# Nanobody variants against UPF0303 protein EV385_6231

The target was UPF0303 protein EV385_6231, from Actinomycetes.

Target sequence: MSDDDAELLRRLREQEERLIFTRFDHTDAWRLGCRLVDLATQRRLPVAVDIRHGTQQVFHAALPGSSADNDAWIARKSRVVFRFGESSYLVGRRLAAKGATLAAYGVDPAQFAAHGGAFPVRVRDVGVVGVVTASGLPQADDHALVVEAIEAHLAS

Starting nanobody, numbered sequentially along the chain: QLQLVESGGGLVQAGGSMRLSCAASGSIGTSSMGWHRQAPGKQRELVAAIWFSETNYDDSVKGRFTISRDNTKNTVYLQMNSLKVEDTAVYYCARYDSVSLKWTYWGQGTQVTVSS

The two are predicted to dock like this:
């Protein structure tokens, strides 16, 4: 594992430990979703964004330049978060550092993608209750967009 | 507090090239950085923006201007080619604030004058 890989994993772990919600209801999801759309629109990003609260889709927007393929990627990325309780970027980078794939966990690769863009909604003293996902950019950028929106939401 | 300083402006003949620099006093972070311009008697307008590897441009400069950044130097650049008289303006650098959803930390600007 390279020094760059180790540093990235350290930062991702710290990020996921820091970005903790105190609550996450439908109103919170709406506000966060709208923030995601505002950020993506200002930047003219061709993304689709999605928020899940448990099994319920509580926000979805498909911006110009996105397609149904992005919806499929959203589903595959979010399943990683629900399965592992970690962002799809952290899971993917940890597997890559080990020279492993999701096959080691017996999952269908058509249904899971350990690629950046999905981030857990973790509520203090509760655990992971939802997932925030973006698709349409290189994976590090999809991840960064979601993280930035969450950081701004929690700071507001 | 973050400070942005623009440089590289001046006088150039139409058809010429010029490169602007925007030096940040600290980390740019994950926020978008953008070049704006204000021509005499006009409102300030976004010219180009960069966020990680994603760029976008105003239609009037697409294909002629290129925004880039050097993360190790906390510097954003605007390469301007095939300059036109209508590109004459004060060019400003700013950071997009994801909390307020507005461009912030404006620099003092650098004048670009394109002569025919």

Structures and binding outcomes alike were predicted in silico by a model that assessed each interface, and none was measured.

## CDR1 and CDR3

The first variant carried T30→N in CDR1, and its predicted effect was strongly negative. T30 had only grazed the target's R43 and E148, yet with asparagine the nanobody could not be placed reliably. Such light contact did not explain so large a loss, although threonine may have helped to shape the loop.

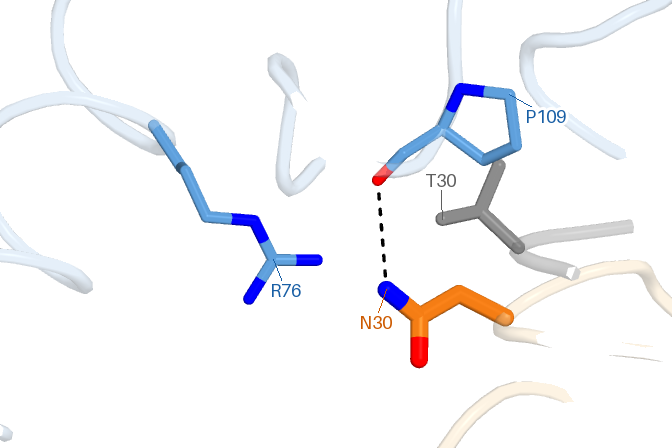
T30→N near target R76 and P109, with the old binder laid onto the new pose, the old side chain in gray, the new one in orange and target residues in blue. Only one of the repeated predictions is pictured each time, with dashes for its possible hydrogen bonds; some don't hold up in repeat predictions, and the text doesn't count them.

L101→I, in CDR3, underperformed the starting design in silico. Both side chains rested against the target's D38 and L39, so the contacts did not account for the difference. Isoleucine branches closer to the backbone and may have fitted this helix surface less comfortably.

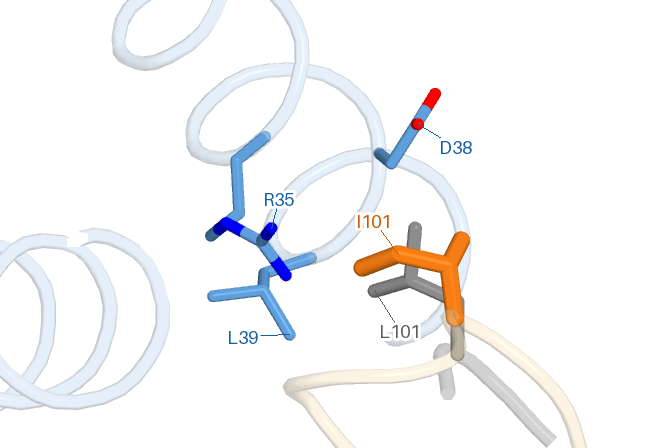
L101→I beside target R35, D38 and L39.

Together, T30→R and S98→G were predicted to be severely damaging. S98 had made a backbone hydrogen bond to the target's R35 and lain against its L39 and E148, while T30 had been peripheral. The variant had no dependable binding mode. A bulky charge in CDR1 or a more flexible CDR3 could each have been responsible.

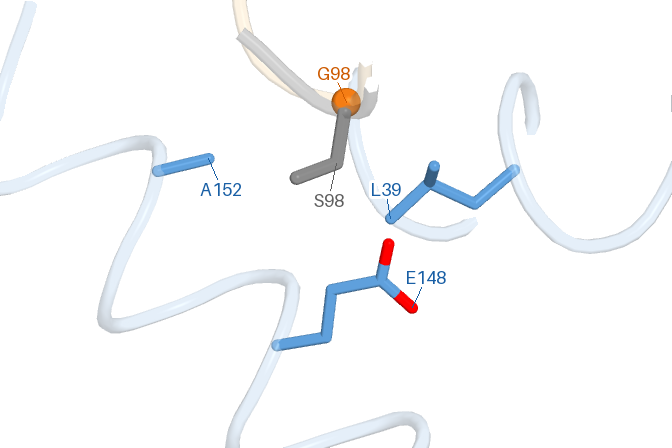
S98→G with target L39, E148 and A152.

## CDR2 and the base of CDR3

With F52→P, predicted binding was greatly reduced. The phenyl ring had leaned on the target's D141 and A144, and the proline variant had no well-defined position on the target. Proline removes much of that surface and also restricts the backbone, which may have disturbed the neighboring W51.

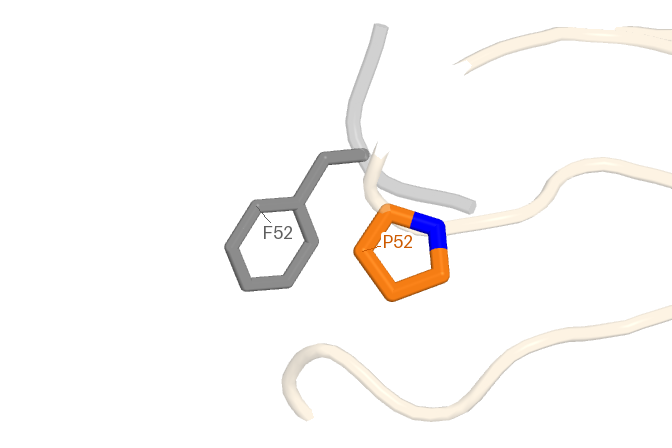
F52→P, with the old binder laid onto the new pose and no target residue near enough to draw.

The pair N56→K and Y96→L underperformed the start by a wide margin in silico. N56 had touched and hydrogen-bonded to the target's R44, while Y96 had covered the target's L39 and Q42. The new complex was too uncertain to interpret. Repulsion between lysine and R44 was plausible, as was lost aromatic packing, but the two could not be separated.

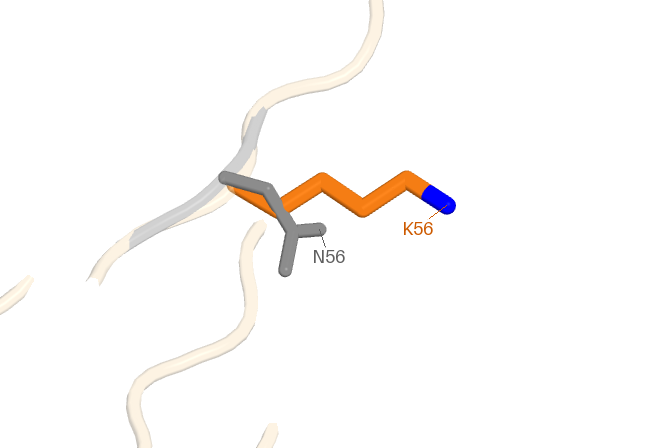
N56→K, with the old binder overlaid on the new pose and no target residue within drawing range.

E54→T improved predicted binding. The glutamate had lain against the target's L45 while holding its negative charge near the target's D141. Threonine kept the L45 contact without the charge, so relief of repulsion was the likely benefit. The binder's W51 lost a hydrogen bond to the target's E148, but the variant still became the best design so far.

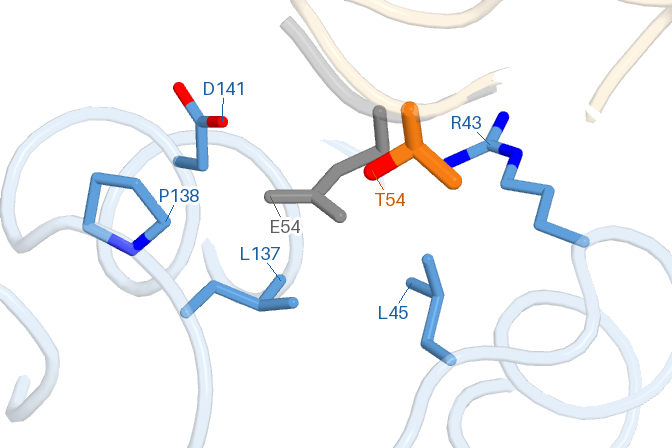
E54→T among target R43, L45, L137, P138 and D141.

Added to that design, S53→H was predicted to be advantageous. S53 had hydrogen-bonded to the target's D141 at the start, but scarcely reached it once T54 was present. Histidine both hydrogen-bonded to D141 and packed against it, probably because its polar ring extended farther. H53 was carried forward with T54.

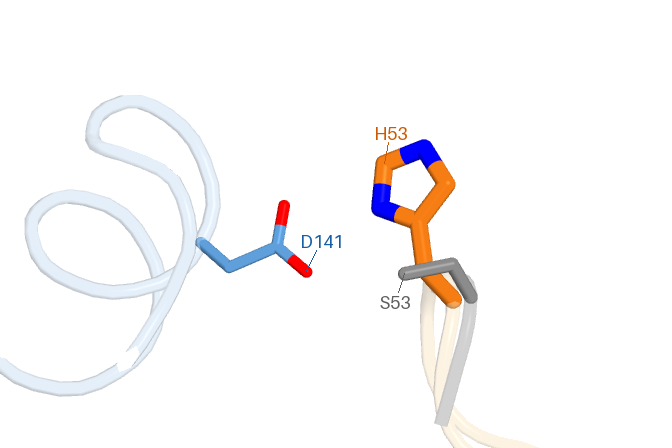
S53→H next to target D141.

W51→D had a large negative predicted effect. Tryptophan had spanned the target's R43, L45, L137, D141, A144 and L145, and without it no credible complex formed in the model. A short carboxylate was probably unable to cover this leucine-rich patch, and it would also have brought negative charge back near D141.

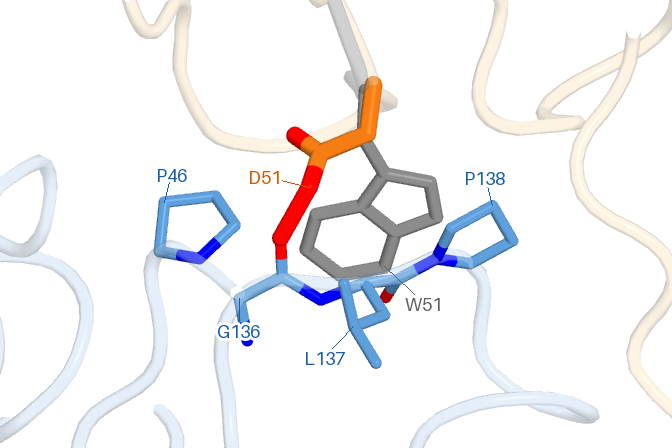
W51→D near target P46, G136, L137 and P138, with the old binder laid onto the new pose.

## The CDR3 tip and the patch around target A144

V99→I left predicted binding essentially unchanged. Both residues made a backbone hydrogen bond to the target's R35 and touched its A152 and S156. Isoleucine also reached the target's A155, but this extra contact near the chain end apparently added little. The best design so far kept V99.

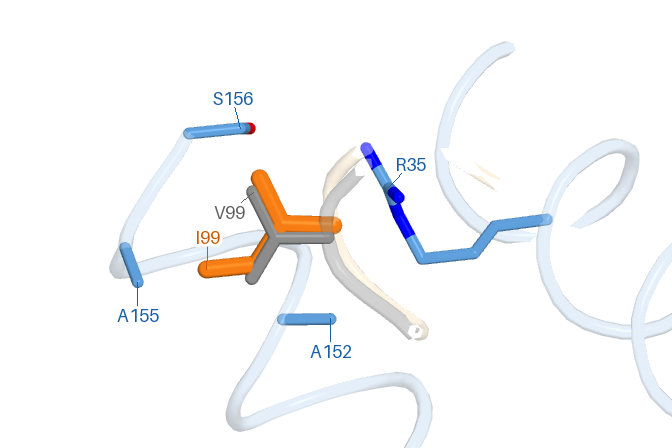
V99→I with target R35, A152, A155 and S156.

Combining W51→D with F52→R sharply reduced predicted binding. Two charged residues replaced the rings that had covered the target's leucine-rich patch, D141 and A144, and the nanobody's placement became unreliable. W51→D had already been very damaging alone, so little could be inferred about arginine at position 52.

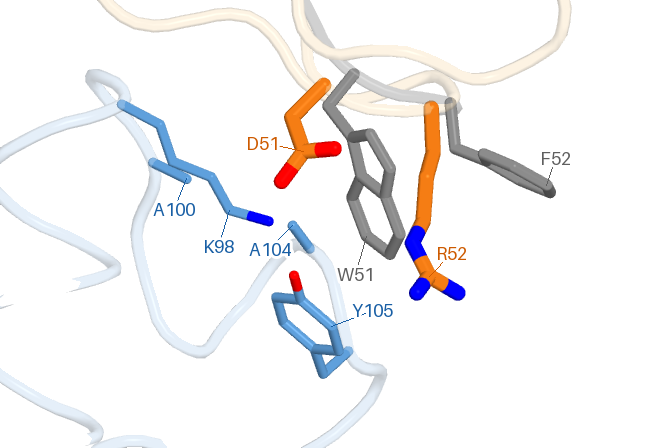
W51→D and F52→R near target K98, A100, A104 and Y105, with the old binder overlaid on the new pose.

A variant with F52→L and T104→A outperformed the best design so far in silico. Leucine kept the contact with the target's D141 and gave up the one with A144, while CDR3 position 104 made no consistent contact as either residue. The contacts did not explain the gain, and neither mutation was tried alone. Both were carried forward, joining H53 and T54.

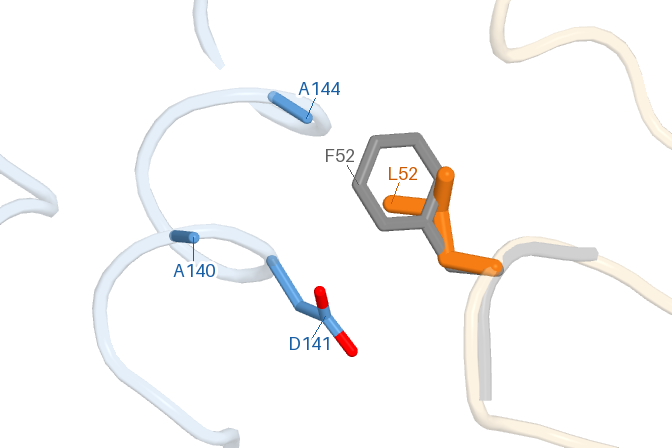
F52→L beside target A140, D141 and A144.

For W51→Y with S98→T, the predicted effect was strongly negative. W51 had covered the leucine-rich patch and S98 had sat against the target's L39 and E148, but the variant yielded no trustworthy arrangement. Although both mutations were conservative, tyrosine may have covered too little surface, or threonine's extra methyl group may have crowded its site.

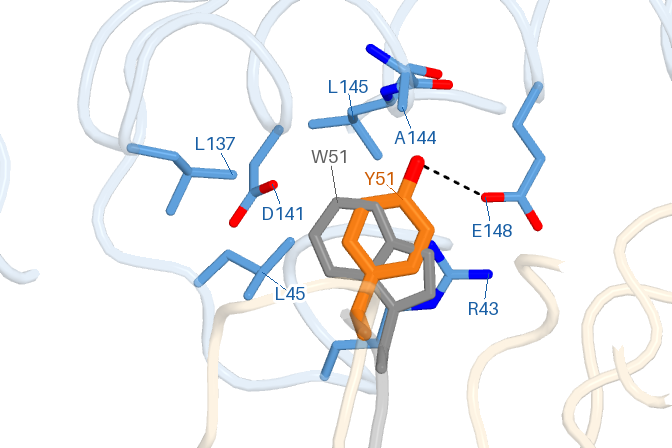
W51→Y among target R43, L45, L137, D141, A144, L145 and E148.

## Along the target from D38 to L45

N56→G together with Y96→W was predicted to be highly damaging. In the best design so far, N56 had hydrogen-bonded to the backbone of the target's R43 and rested on R44, while Y96 had met the target's L39 and Q42. The variant's position was left unresolved. Glycine may have removed a polar anchor, or tryptophan may have been too bulky against the helix.

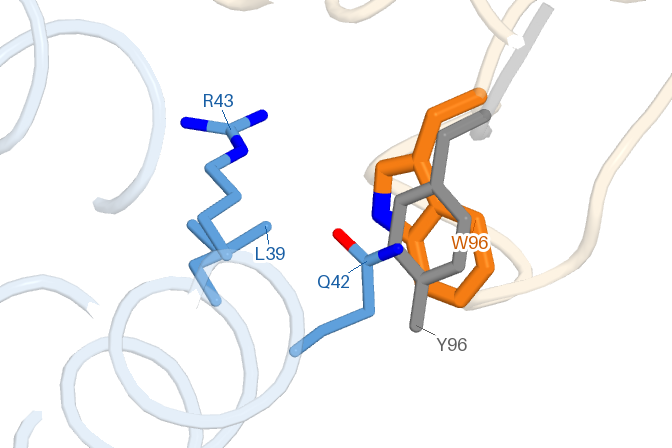
Y96→W with target L39, Q42 and R43.

Predicted binding was reduced by L101→G. Leucine had packed against the target's D38 and L39, whereas glycine made no lasting contact. The binder's S98 also lost touch with target L39, and its V99 with target S156, suggesting that leucine had helped to seat the whole CDR3 tip.

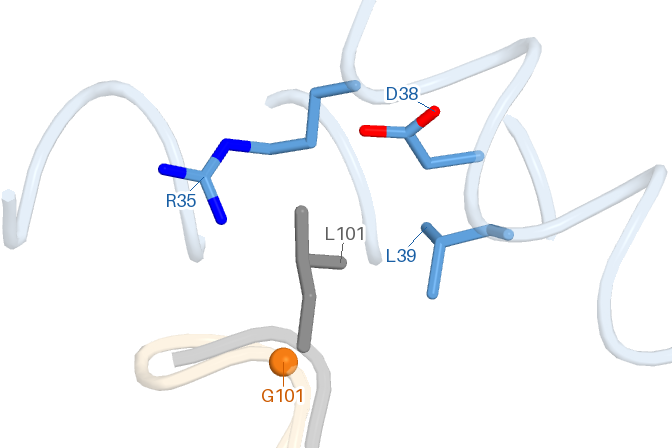
L101→G beside target R35, D38 and L39.

In silico, S32→R with T54→I heavily underperformed the best design so far. S32 had hydrogen-bonded to the target's R43 and T54 had touched its L45, but no convincing complex emerged after the mutations. An arginine facing R43 may have caused repulsion and crowding, although the larger, nonpolar isoleucine could also have contributed.

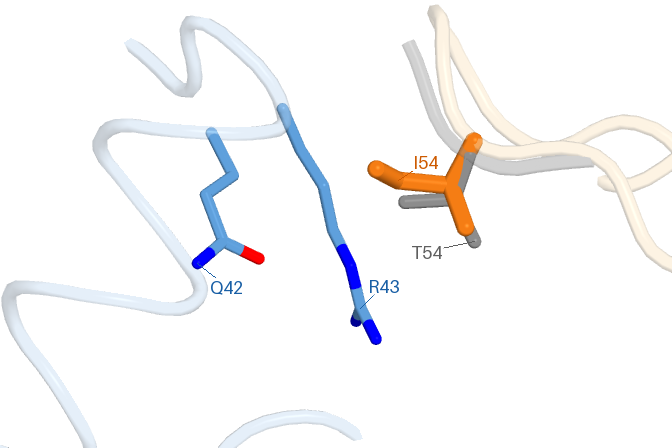
T54→I near target Q42 and R43, with the old binder laid onto the new pose.

When W51→Q was paired with Y96→F, predicted binding was greatly reduced. The modelled placement was too doubtful to show new contacts. Glutamine lacked the broad ring that had covered the target's leucines, while phenylalanine removed only a hydroxyl from the residue facing target L39 and Q42. The other W51 variants made glutamine the likelier cause, but Y96→F was never tested alone.

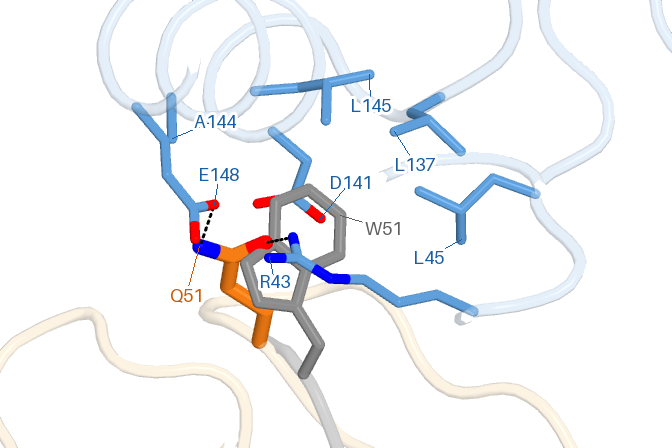
W51→Q among target R43, L45, L137, D141, A144, L145 and E148.

## The whole interface

The best design overall carried F52→L, S53→H, E54→T and T104→A. It far outperformed the start in silico, and its interface was predicted with confidence.

Final sequence: QLQLVESGGGLVQAGGSMRLSCAASGSIGTSSMGWHRQAPGKQRELVAAIWLHTTNYDDSVKGRFTISRDNTKNTVYLQMNSLKVEDTAVYYCARYDSVSLKWAYWGQGTQVTVSS

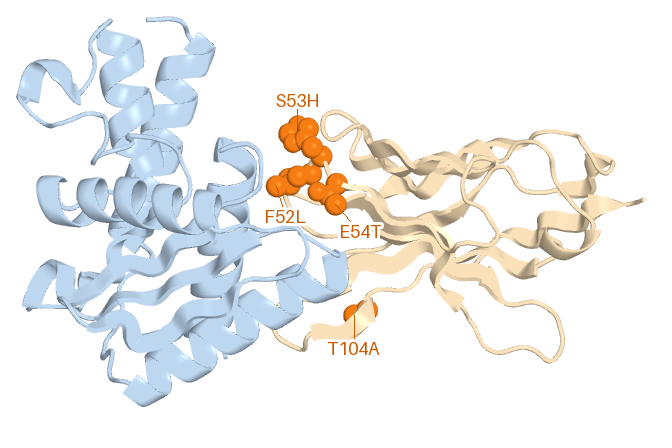
The whole final complex, with the target in pale blue, the binder in pale orange and the side chains that differ from the start as orange spheres.

The predictions favored a binder with tryptophan at position 51, spread over the target's L45, L137 and L145. Around the target's D141, they favored a hydrogen-bonding side chain with some reach at 53 (histidine) and a small neutral one at 54 (threonine). Position 52 accepted the hydrophobic phenylalanine or leucine, with leucine's advantage seen only alongside A104.

In CDR3, leucine at 101 was preferred against the target's D38 and L39, while position 99 took valine or isoleucine equally well. The favored design also kept small polar residues at 32 and 56 facing the target's R43 and R44, and Y96 and S98 beside its L39. Those four positions were changed only in double mutants, so their individual requirements remained uncertain.

The predictions argued against negative charge at 51 or 54, proline at 52, asparagine at 30, and isoleucine or glycine at 101. More tentatively, they disfavored any replacement of W51, and positive charge at 32 or 56 next to the target's arginines.